The target is a bacterial translation initiation factor, or possibly one domain of it. Its binding site spans several strands, the adjoining loops and the end of a helix, with valines and glycines bordered by positively charged side chains.

Target sequence: MSKKVTKGQGWSLVSATTEETTKVTSLSPQQQKVKIFVEKRKKGKVVTVVDNIVLNDKDMKALSKKLKAACGVGGTVGKEHIELQGDCCEKVKAWLQKANWGVA

The starting design is an 88-residue helical minibinder: QILNLSPEEAYDFVDAGASAIYGSEEDDKAIDLFVEQYEKNPLVREVMLEYAKDPDNKKIVINSINWLGGGEYEQRLIEVLLDVLAQQ

Folding the sequences together gives this model.
């Protein structure tokens, strides 16, 4: 049922600063098939998950900064997904559509 | 204990640590590291203060303070973020 929304054991601030030679070639915005959904967390809080992203680490960080700024919220960057604080689905969709991203 | 970061790596460290989704025990280690570097690493402290001067980043910092819960580690991070804002 779930694929990649489980918390990763390897997340750390050190790995956020370490850039490896990318193993993934970034797809163009139009080639992406991004999934956007809300996930419930503890204490009644929600996060917006932007999943199925195919970007190298550098481009993923750049996307996350743009989405955080567009939504005005914090977030965490994963390997193939970005999580944003709160329900930002409409803002994320609007940003991606304006930037000509493929949305699943 | 003091990370040897380039300026670019310090920015990435600050950006990741100030705004992440926290809420698990695994995240407690990340908070502990962030707080330690802010307190002990002059580069991280300087970059964090500069980071928060950007209006978009400042807004993210304020919203992260509101997002963070009442856990012991989360409160330590809130104190850092409030200190950063107070120095703006």
């Amino acid at each position: 049922m779930s694929k990649k929304v489980t918390k990763g054991q390897g997340w750390s601030l050190v790995s956020a600063t370490t850039e490896e030679t990318t193993k993934v070639t970034s797809l163009s915005p139009q080639q992406q098939k991004v999934k956007i959904f809300v996930e419930k967390r503890k204490k009644g809080k929600v996060v917006t998950v932007v999943d199925n992203i195919v970007l190298n680490d550098k481009d993923m960080k750049a996307l996350s900064k743009k989405l955080k700024a567009a939504c005005g919220v914090g977030g965490t960057v994963g390997k193939e997904h970005i999580e944003l604080q709160g329900d930002c689905c409409e803002k994320v969709k609007a940003w991606l559509q304006k930037a000509n991203w493929g949305v699943a | 204990q003091i990370l040897n970061l380039s300026p670019e790596e310090a920015y990435d460290f600050v950006d990741a640590g100030a705004s992440a989704i926290y809420g698990s025990e695994e995240d407690d280690k990340a908070i502990d590291l962030f707080v330690e570097q802010y307190e002990k690493n002059p580069l991280v402290r300087e970059v964090m203060l500069e980071y928060a001067k950007d209006p978009d980043n400042k807004k993210i910092v304020i919203n992260s303070i509101n997002w963070l819960g009442g856990g012991e580690y989360e409160q330590r991070l809130i104190e850092v973020l409030l200190d950063v804002l107070a120095q703006q």

All structures and outcomes here are computed by a structural model, so they are plausible but untested.

At the start, binder helix 1 reaches target K68 and G75, and the following loop lays I21 across the target's strands. Binder helix 4 runs from target A69 and G72 to K45 and Q85. Each step alters the parent, meaning the best design so far, and its substitutions are carried forward only if predicted binding improves.

Step 1 combines S19N, A20V and K59R. Binder S19 hydrogen-bonds to target K68 and G75, A20 grazes target W11 and the strands, and K59 rests on target G72. The variant is predicted to bind worse. The binder shifts, and although all three new residues make hydrogen bonds, the backbone pairing between position 19 and target G75 disappears. That loss may matter, but the substitutions cannot be judged separately.

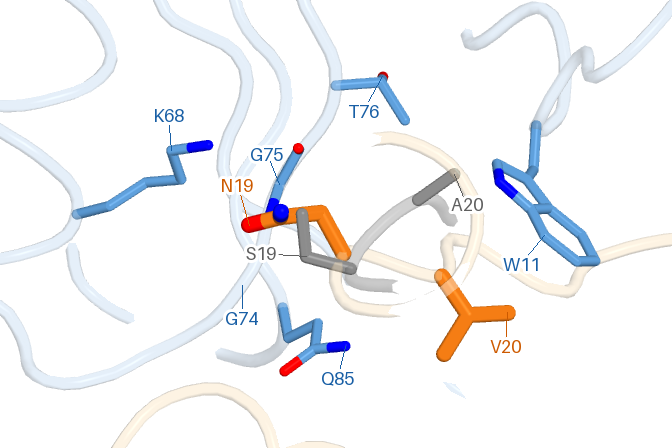
S19N and A20V near target W11, K68, G75 and Q85, with old side chains gray, new ones orange and target residues blue. Here and below, any dashes link polar atoms that lie close in one sampled model; the text counts only contacts that most of the models share.

Step 2, I21Y, changes the loop residue that lies against target V47, G75, T76, E83 and Q85. Predicted binding is worse. The tyrosine only brushes target T76 and the binder moves, suggesting that the ring does not fit where the branched isoleucine does.

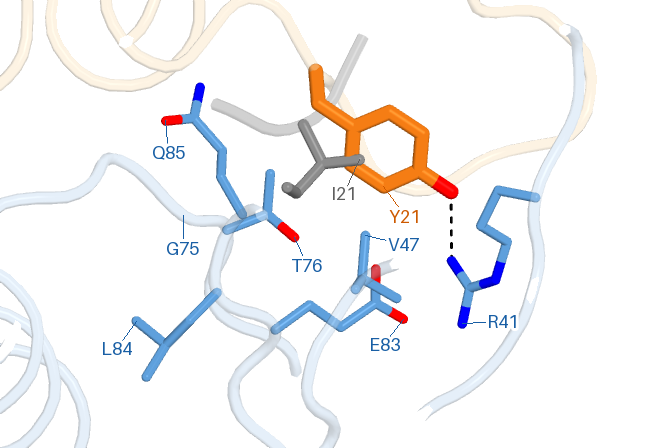
I21Y with target V47, T76, E83 and Q85.

Step 3 makes I60W in helix 4, where the isoleucine touches target K68 and V73. This design is predicted to bind worse. Tryptophan keeps both contacts and adds target A69, but binder W67 loses its backbone hydrogen bond with target K45. Extra bulk may disturb the fit farther along the helix.

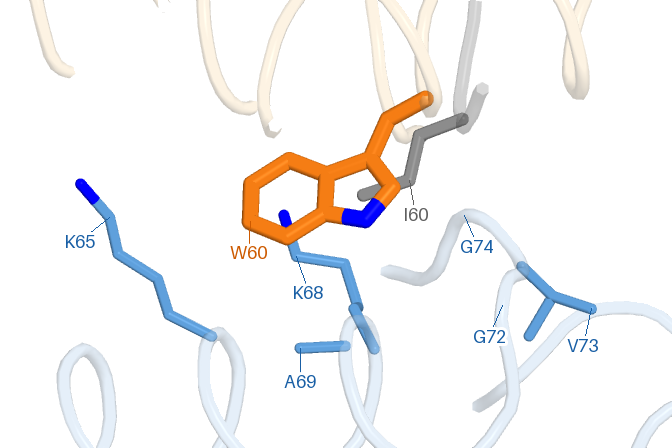
I60W beside target K68, A69 and V73.

Step 4 returns to the isoleucine lying across the target's strands with I21H. The model predicts worse binding. Histidine hydrogen-bonds to target R41 and E83 but gives up contact with target G75 and Q85. Taken with the tyrosine result, this suggests that aliphatic packing is worth more here than new polar bonds.

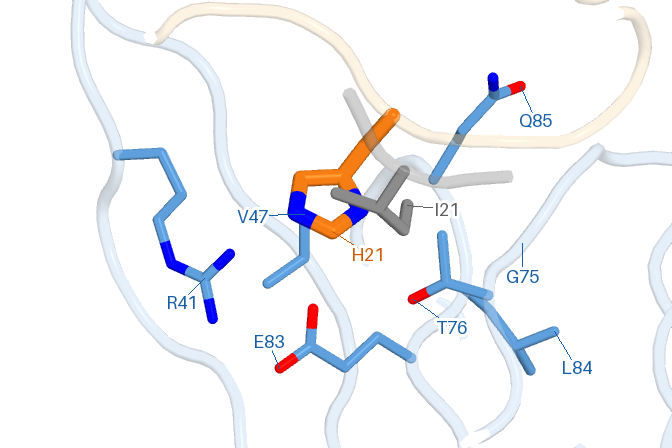
I21H among target R41, V47, T76 and E83.

In step 5, S64L replaces a helix 4 serine that hydrogen-bonds to target Q85. The variant is predicted to bind better and becomes the parent. Leucine scarcely reaches that glutamine, which now bonds to the backbone of binder A20. Removing the serine may free it for this partner, and leucine's preference for helices may also help.

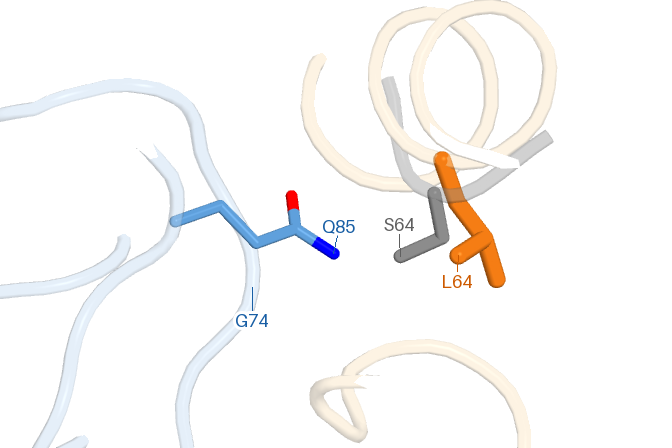
S64L near target G74 and Q85.

Step 6 is F13M, at a helix 1 position resting on target L13. Binding is predicted to be far worse. Methionine touches target W11 instead, and the binder shifts. The rigid ring may set the position of helix 1 in a way a flexible chain cannot.

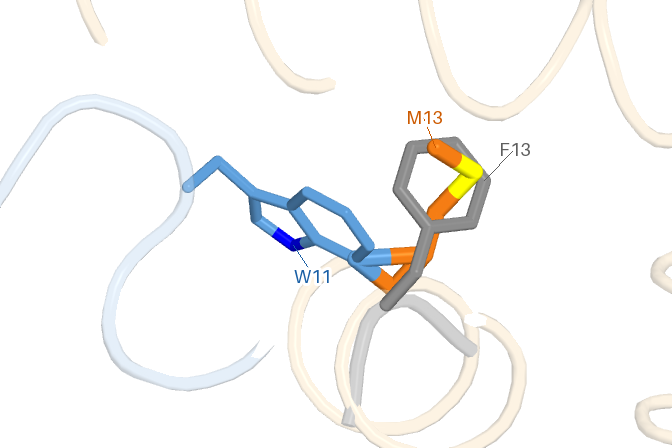
F13M and target W11, with the old binder overlaid on the new pose.

Step 7 tries N63D in helix 4, where the asparagine hydrogen-bonds to the backbone of target G72. The variant is predicted to bind far worse, and the model cannot place it reliably. Asparagine can donate a hydrogen bond to a backbone carbonyl, whereas aspartate cannot. The likely cost is a lost bond and an unpartnered charge in the interface.

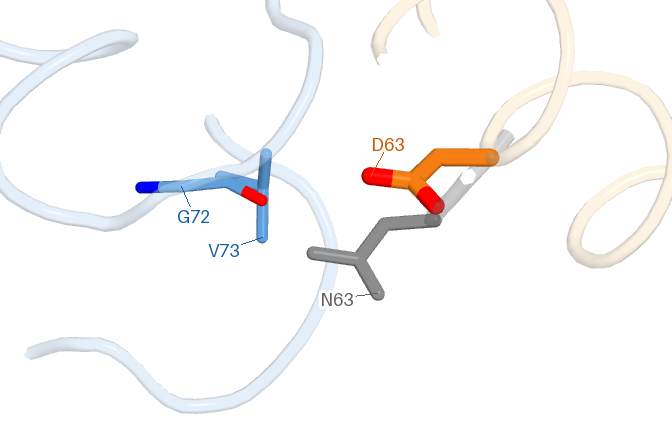
N63D beside target G72 and V73.

Step 8, L64F, replaces the leucine that just reaches target Q85. Predicted binding is worse than the parent's. Phenylalanine touches the glutamine more fully, so the contacts do not explain the result. The ring may simply be too bulky for its surroundings.

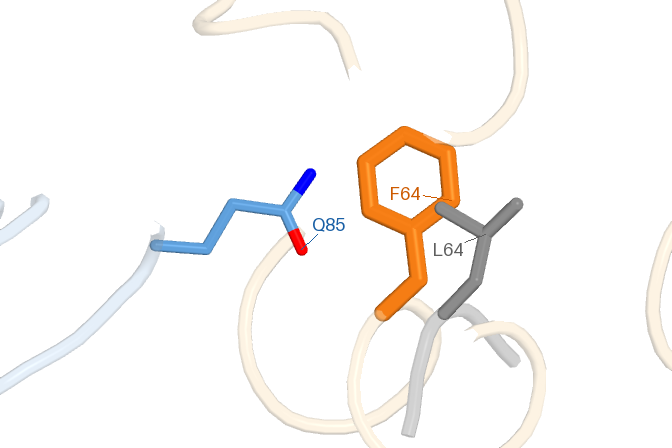
L64F with target Q85.

Step 9 brings together N4S, D12E and F13L. Binder N4 has no lasting target contact, D12 forms a salt bridge with target K61, and F13 rests on target L13. The combination is predicted to bind far worse. None of the new residues holds a contact. Losing the ring at 13 would fit step 6, but the broken salt bridge could contribute too.

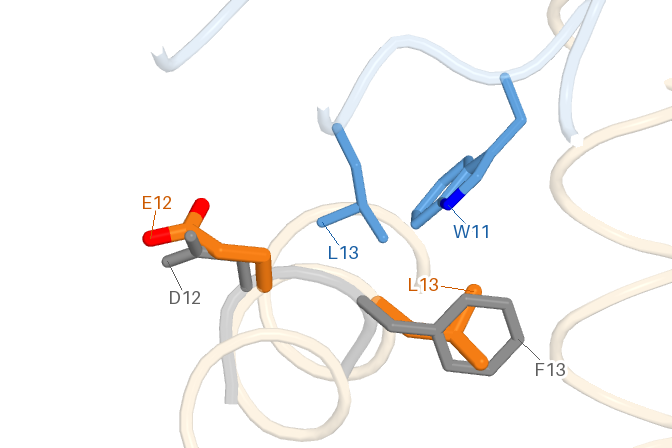
F13L and D12E with target W11 and L13, the old binder overlaid on the new pose.

Step 10 makes W67Q in helix 4. The tryptophan lies against target K45 and Q85 and shares a backbone hydrogen bond with the lysine. The model predicts far worse binding. Glutamine retains only target Q85, probably because it lacks a broad face to span both residues.

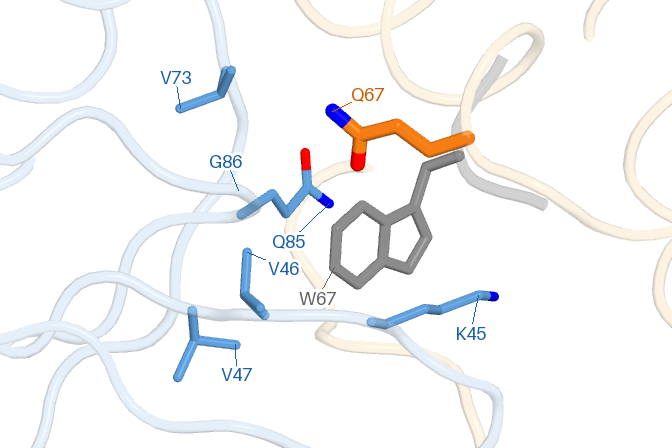
W67Q near target K45, V47, Q85 and G86.

Step 11 replaces the same tryptophan, with its contacts to target K45 and Q85, through W67Y. This variant is predicted to bind better and is the new parent. Tyrosine loses the hydrogen bond but touches both residues and adds target G86, while binder Y22 settles against target K45. A smaller aromatic ring seems to fit more closely.

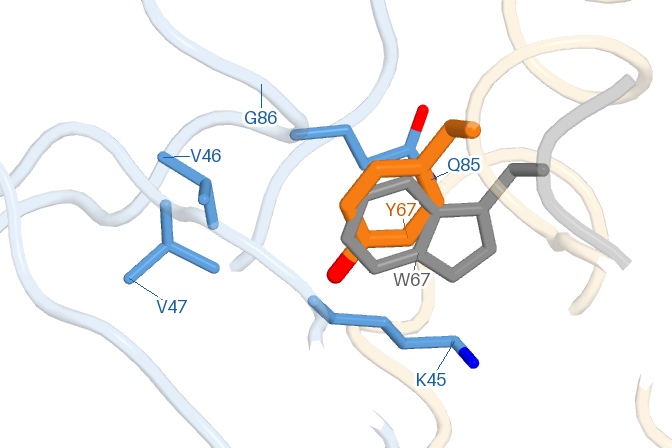
W67Y near target K45, Q85 and G86.

Step 12 combines A16T, L64N and E74H. Binder A16 touches target W11, L64 grazes target Q85, and E74 in helix 5 forms salt bridges with target K43 and K45. Predicted binding is far worse. The asparagine hydrogen-bonds to target Q85, but positions 16 and 74 lose their contacts and the binder moves. The missing salt bridges are one plausible cause among several.

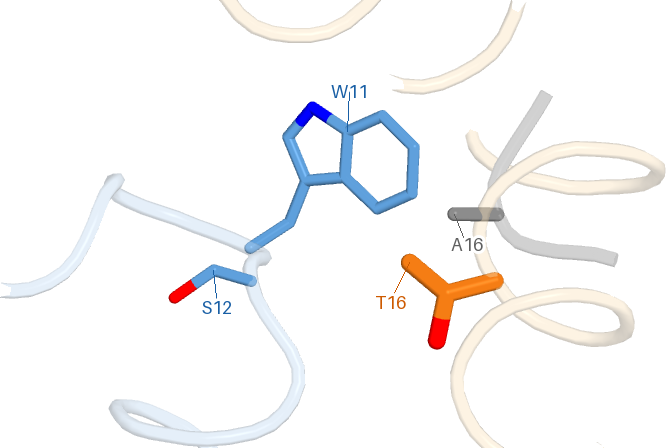
A16T beside target W11 and S12.

Step 13, A20G, trims a loop residue that touches target W11 and bonds through its backbone to target Q85. The variant is predicted to bind about as well as the parent and is not kept. The hydrogen bond survives a shift in pose, while several contacts with target W11 vanish, suggesting that they contribute little.

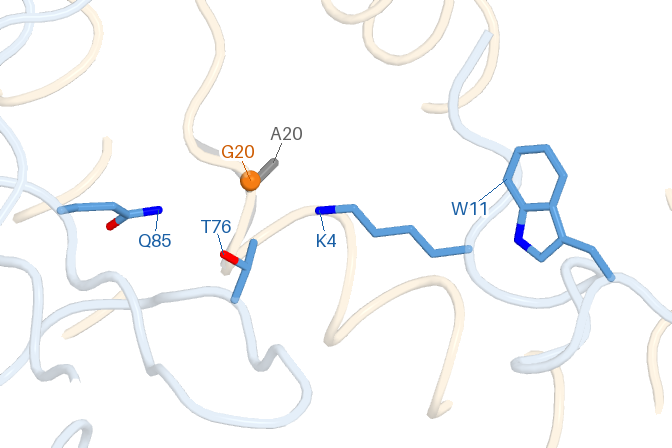
A20G with target W11, T76 and Q85.

Step 14 makes A18S in helix 1, where the alanine's backbone bonds to target Q85. Predicted binding is essentially unchanged, so the parent stays. Serine keeps the bond, and its small side chain appears to be tolerated without adding anything.

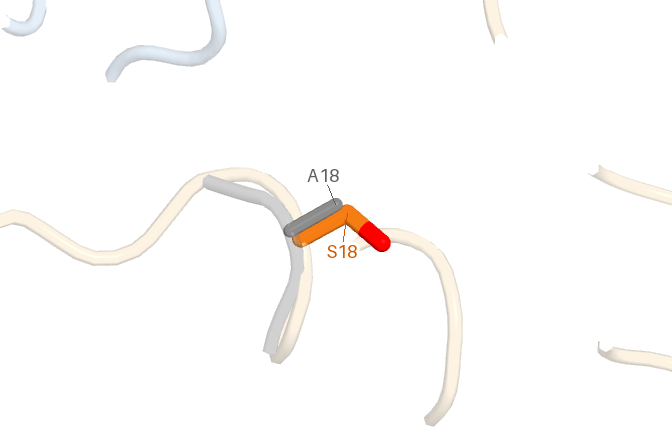
A18S, with no target residue near enough to draw.

Step 15 joins A20G, G23Q and K59I. Binder A20 contacts target W11 and Q85, G23 in the same loop skims target K42, K43 and K45, and K59 rests on target G72. The design is predicted to bind better, and all three substitutions enter the parent.

The new glutamine lies against target R41 and K42, the isoleucine keeps the contact with target G72, and binder Y22 gains a backbone hydrogen bond with target K45. Since A20G alone is neutral, the gain may come from the glutamine's reach or from removing a lysine near a positive surface, though neither is tested alone.

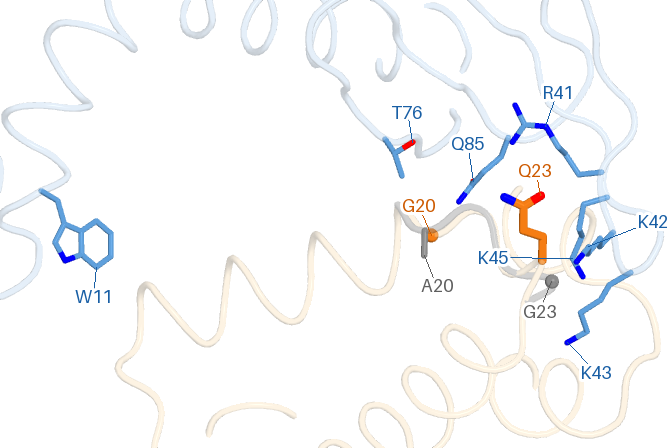
A20G and G23Q with target W11, R41, K42 and Q85.

Step 16 is A18L, again at the alanine whose backbone bonds to target Q85. The variant is predicted to bind far worse. That bond persists, but neighboring binder S19 loses its hydrogen bonds to target K68 and G75. As serine is tolerated at 18, leucine's size is the likely problem, perhaps because it nudges the end of the helix out of place.

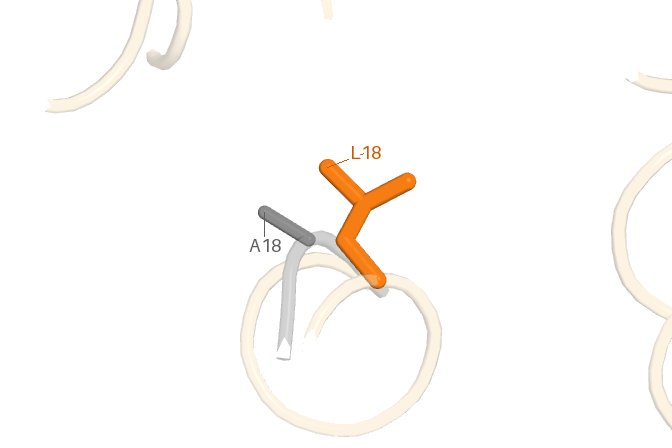
A18L, with no target residue within drawing range.

Step 17, Y67L, replaces the ring lying against target K45, Q85 and G86. Far worse binding is predicted. Leucine holds only target Q85, and the binder shifts. Glutamine is left with the same contact in step 10, so aromatic shape seems to matter more than hydrophobicity alone.

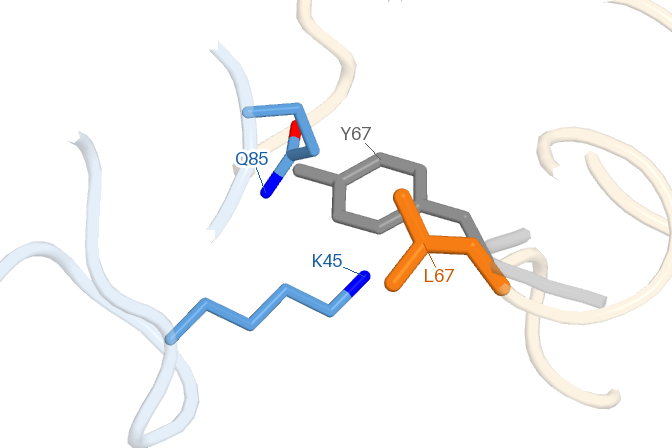
Y67L with target K45 and Q85, the old binder overlaid on the new pose.

Step 18 combines Y22D, I59L and N63K. Binder Y22 shares a backbone hydrogen bond with target K45, while binder I59 and N63 both meet target G72. The variant is predicted to bind far worse, with no dependable pose from which to read contacts. Losing N63 is a reasonable suspect given step 7, although the other substitutions may contribute.

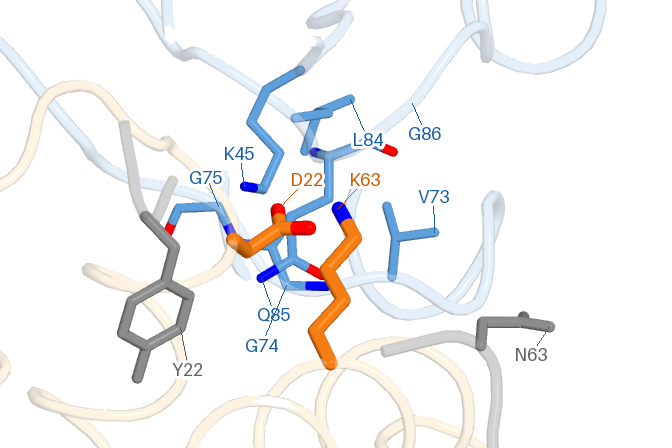
Y22D and N63K near target K45, V73 and Q85, with the variant overlaid on the earlier design's pose.

Step 19 makes E74L, at the glutamate paired with target K43 and K45. Predicted binding is worse. Leucine only brushes target K45, which also loses its bond with binder Y22. The two lysines probably favor a negative partner, consistent with step 12.

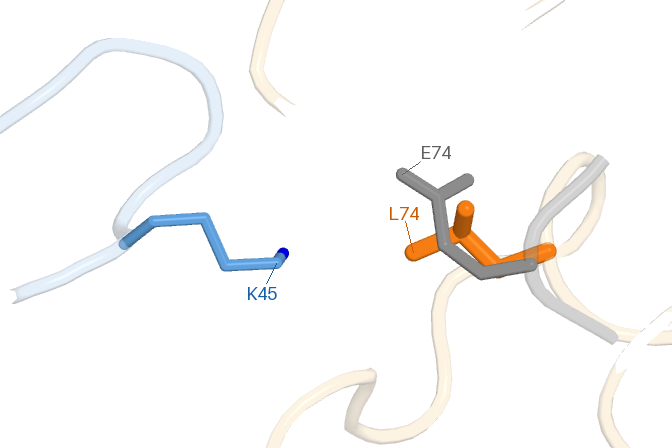
E74L and target K45, with the old binder overlaid on the new pose.

The best design comes from step 15. It carries A20G, G23Q, K59I, S64L and W67Y, has a confidently modelled interface, and is predicted to bind far better than the start.

Final sequence: QILNLSPEEAYDFVDAGASGIYQSEEDDKAIDLFVEQYEKNPLVREVMLEYAKDPDNKIIVINLINYLGGGEYEQRLIEVLLDVLAQQ

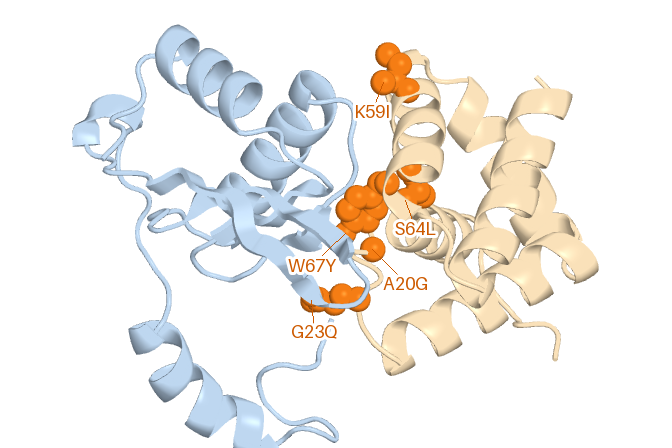
The final complex, with the target pale blue, the binder pale orange and side chains that differ from the start as orange spheres.

For this target, the predictions favor a binder that holds positions 18 to 22 close to the strands, making backbone hydrogen bonds with target G75, Q85 and K45. That stretch does best with a small residue at 18 and isoleucine at 21, with phenylalanine retained at 13. On helix 4, they favor isoleucine at 60, asparagine at 63 for the backbone of target G72, leucine at 64, and an aromatic ring at 67, preferably tyrosine. Glutamate at 74 complements target K43 and K45, while binder G20, Q23 and I59 are supported only as a group.

The predictions argue against bulky replacements at 18 and 60, rings at 21 and 64, a charge at 63, and removing the ring at 13 or 67 or the acid at 74. An added contact is a poor guide by itself, since it often comes at the expense of another elsewhere.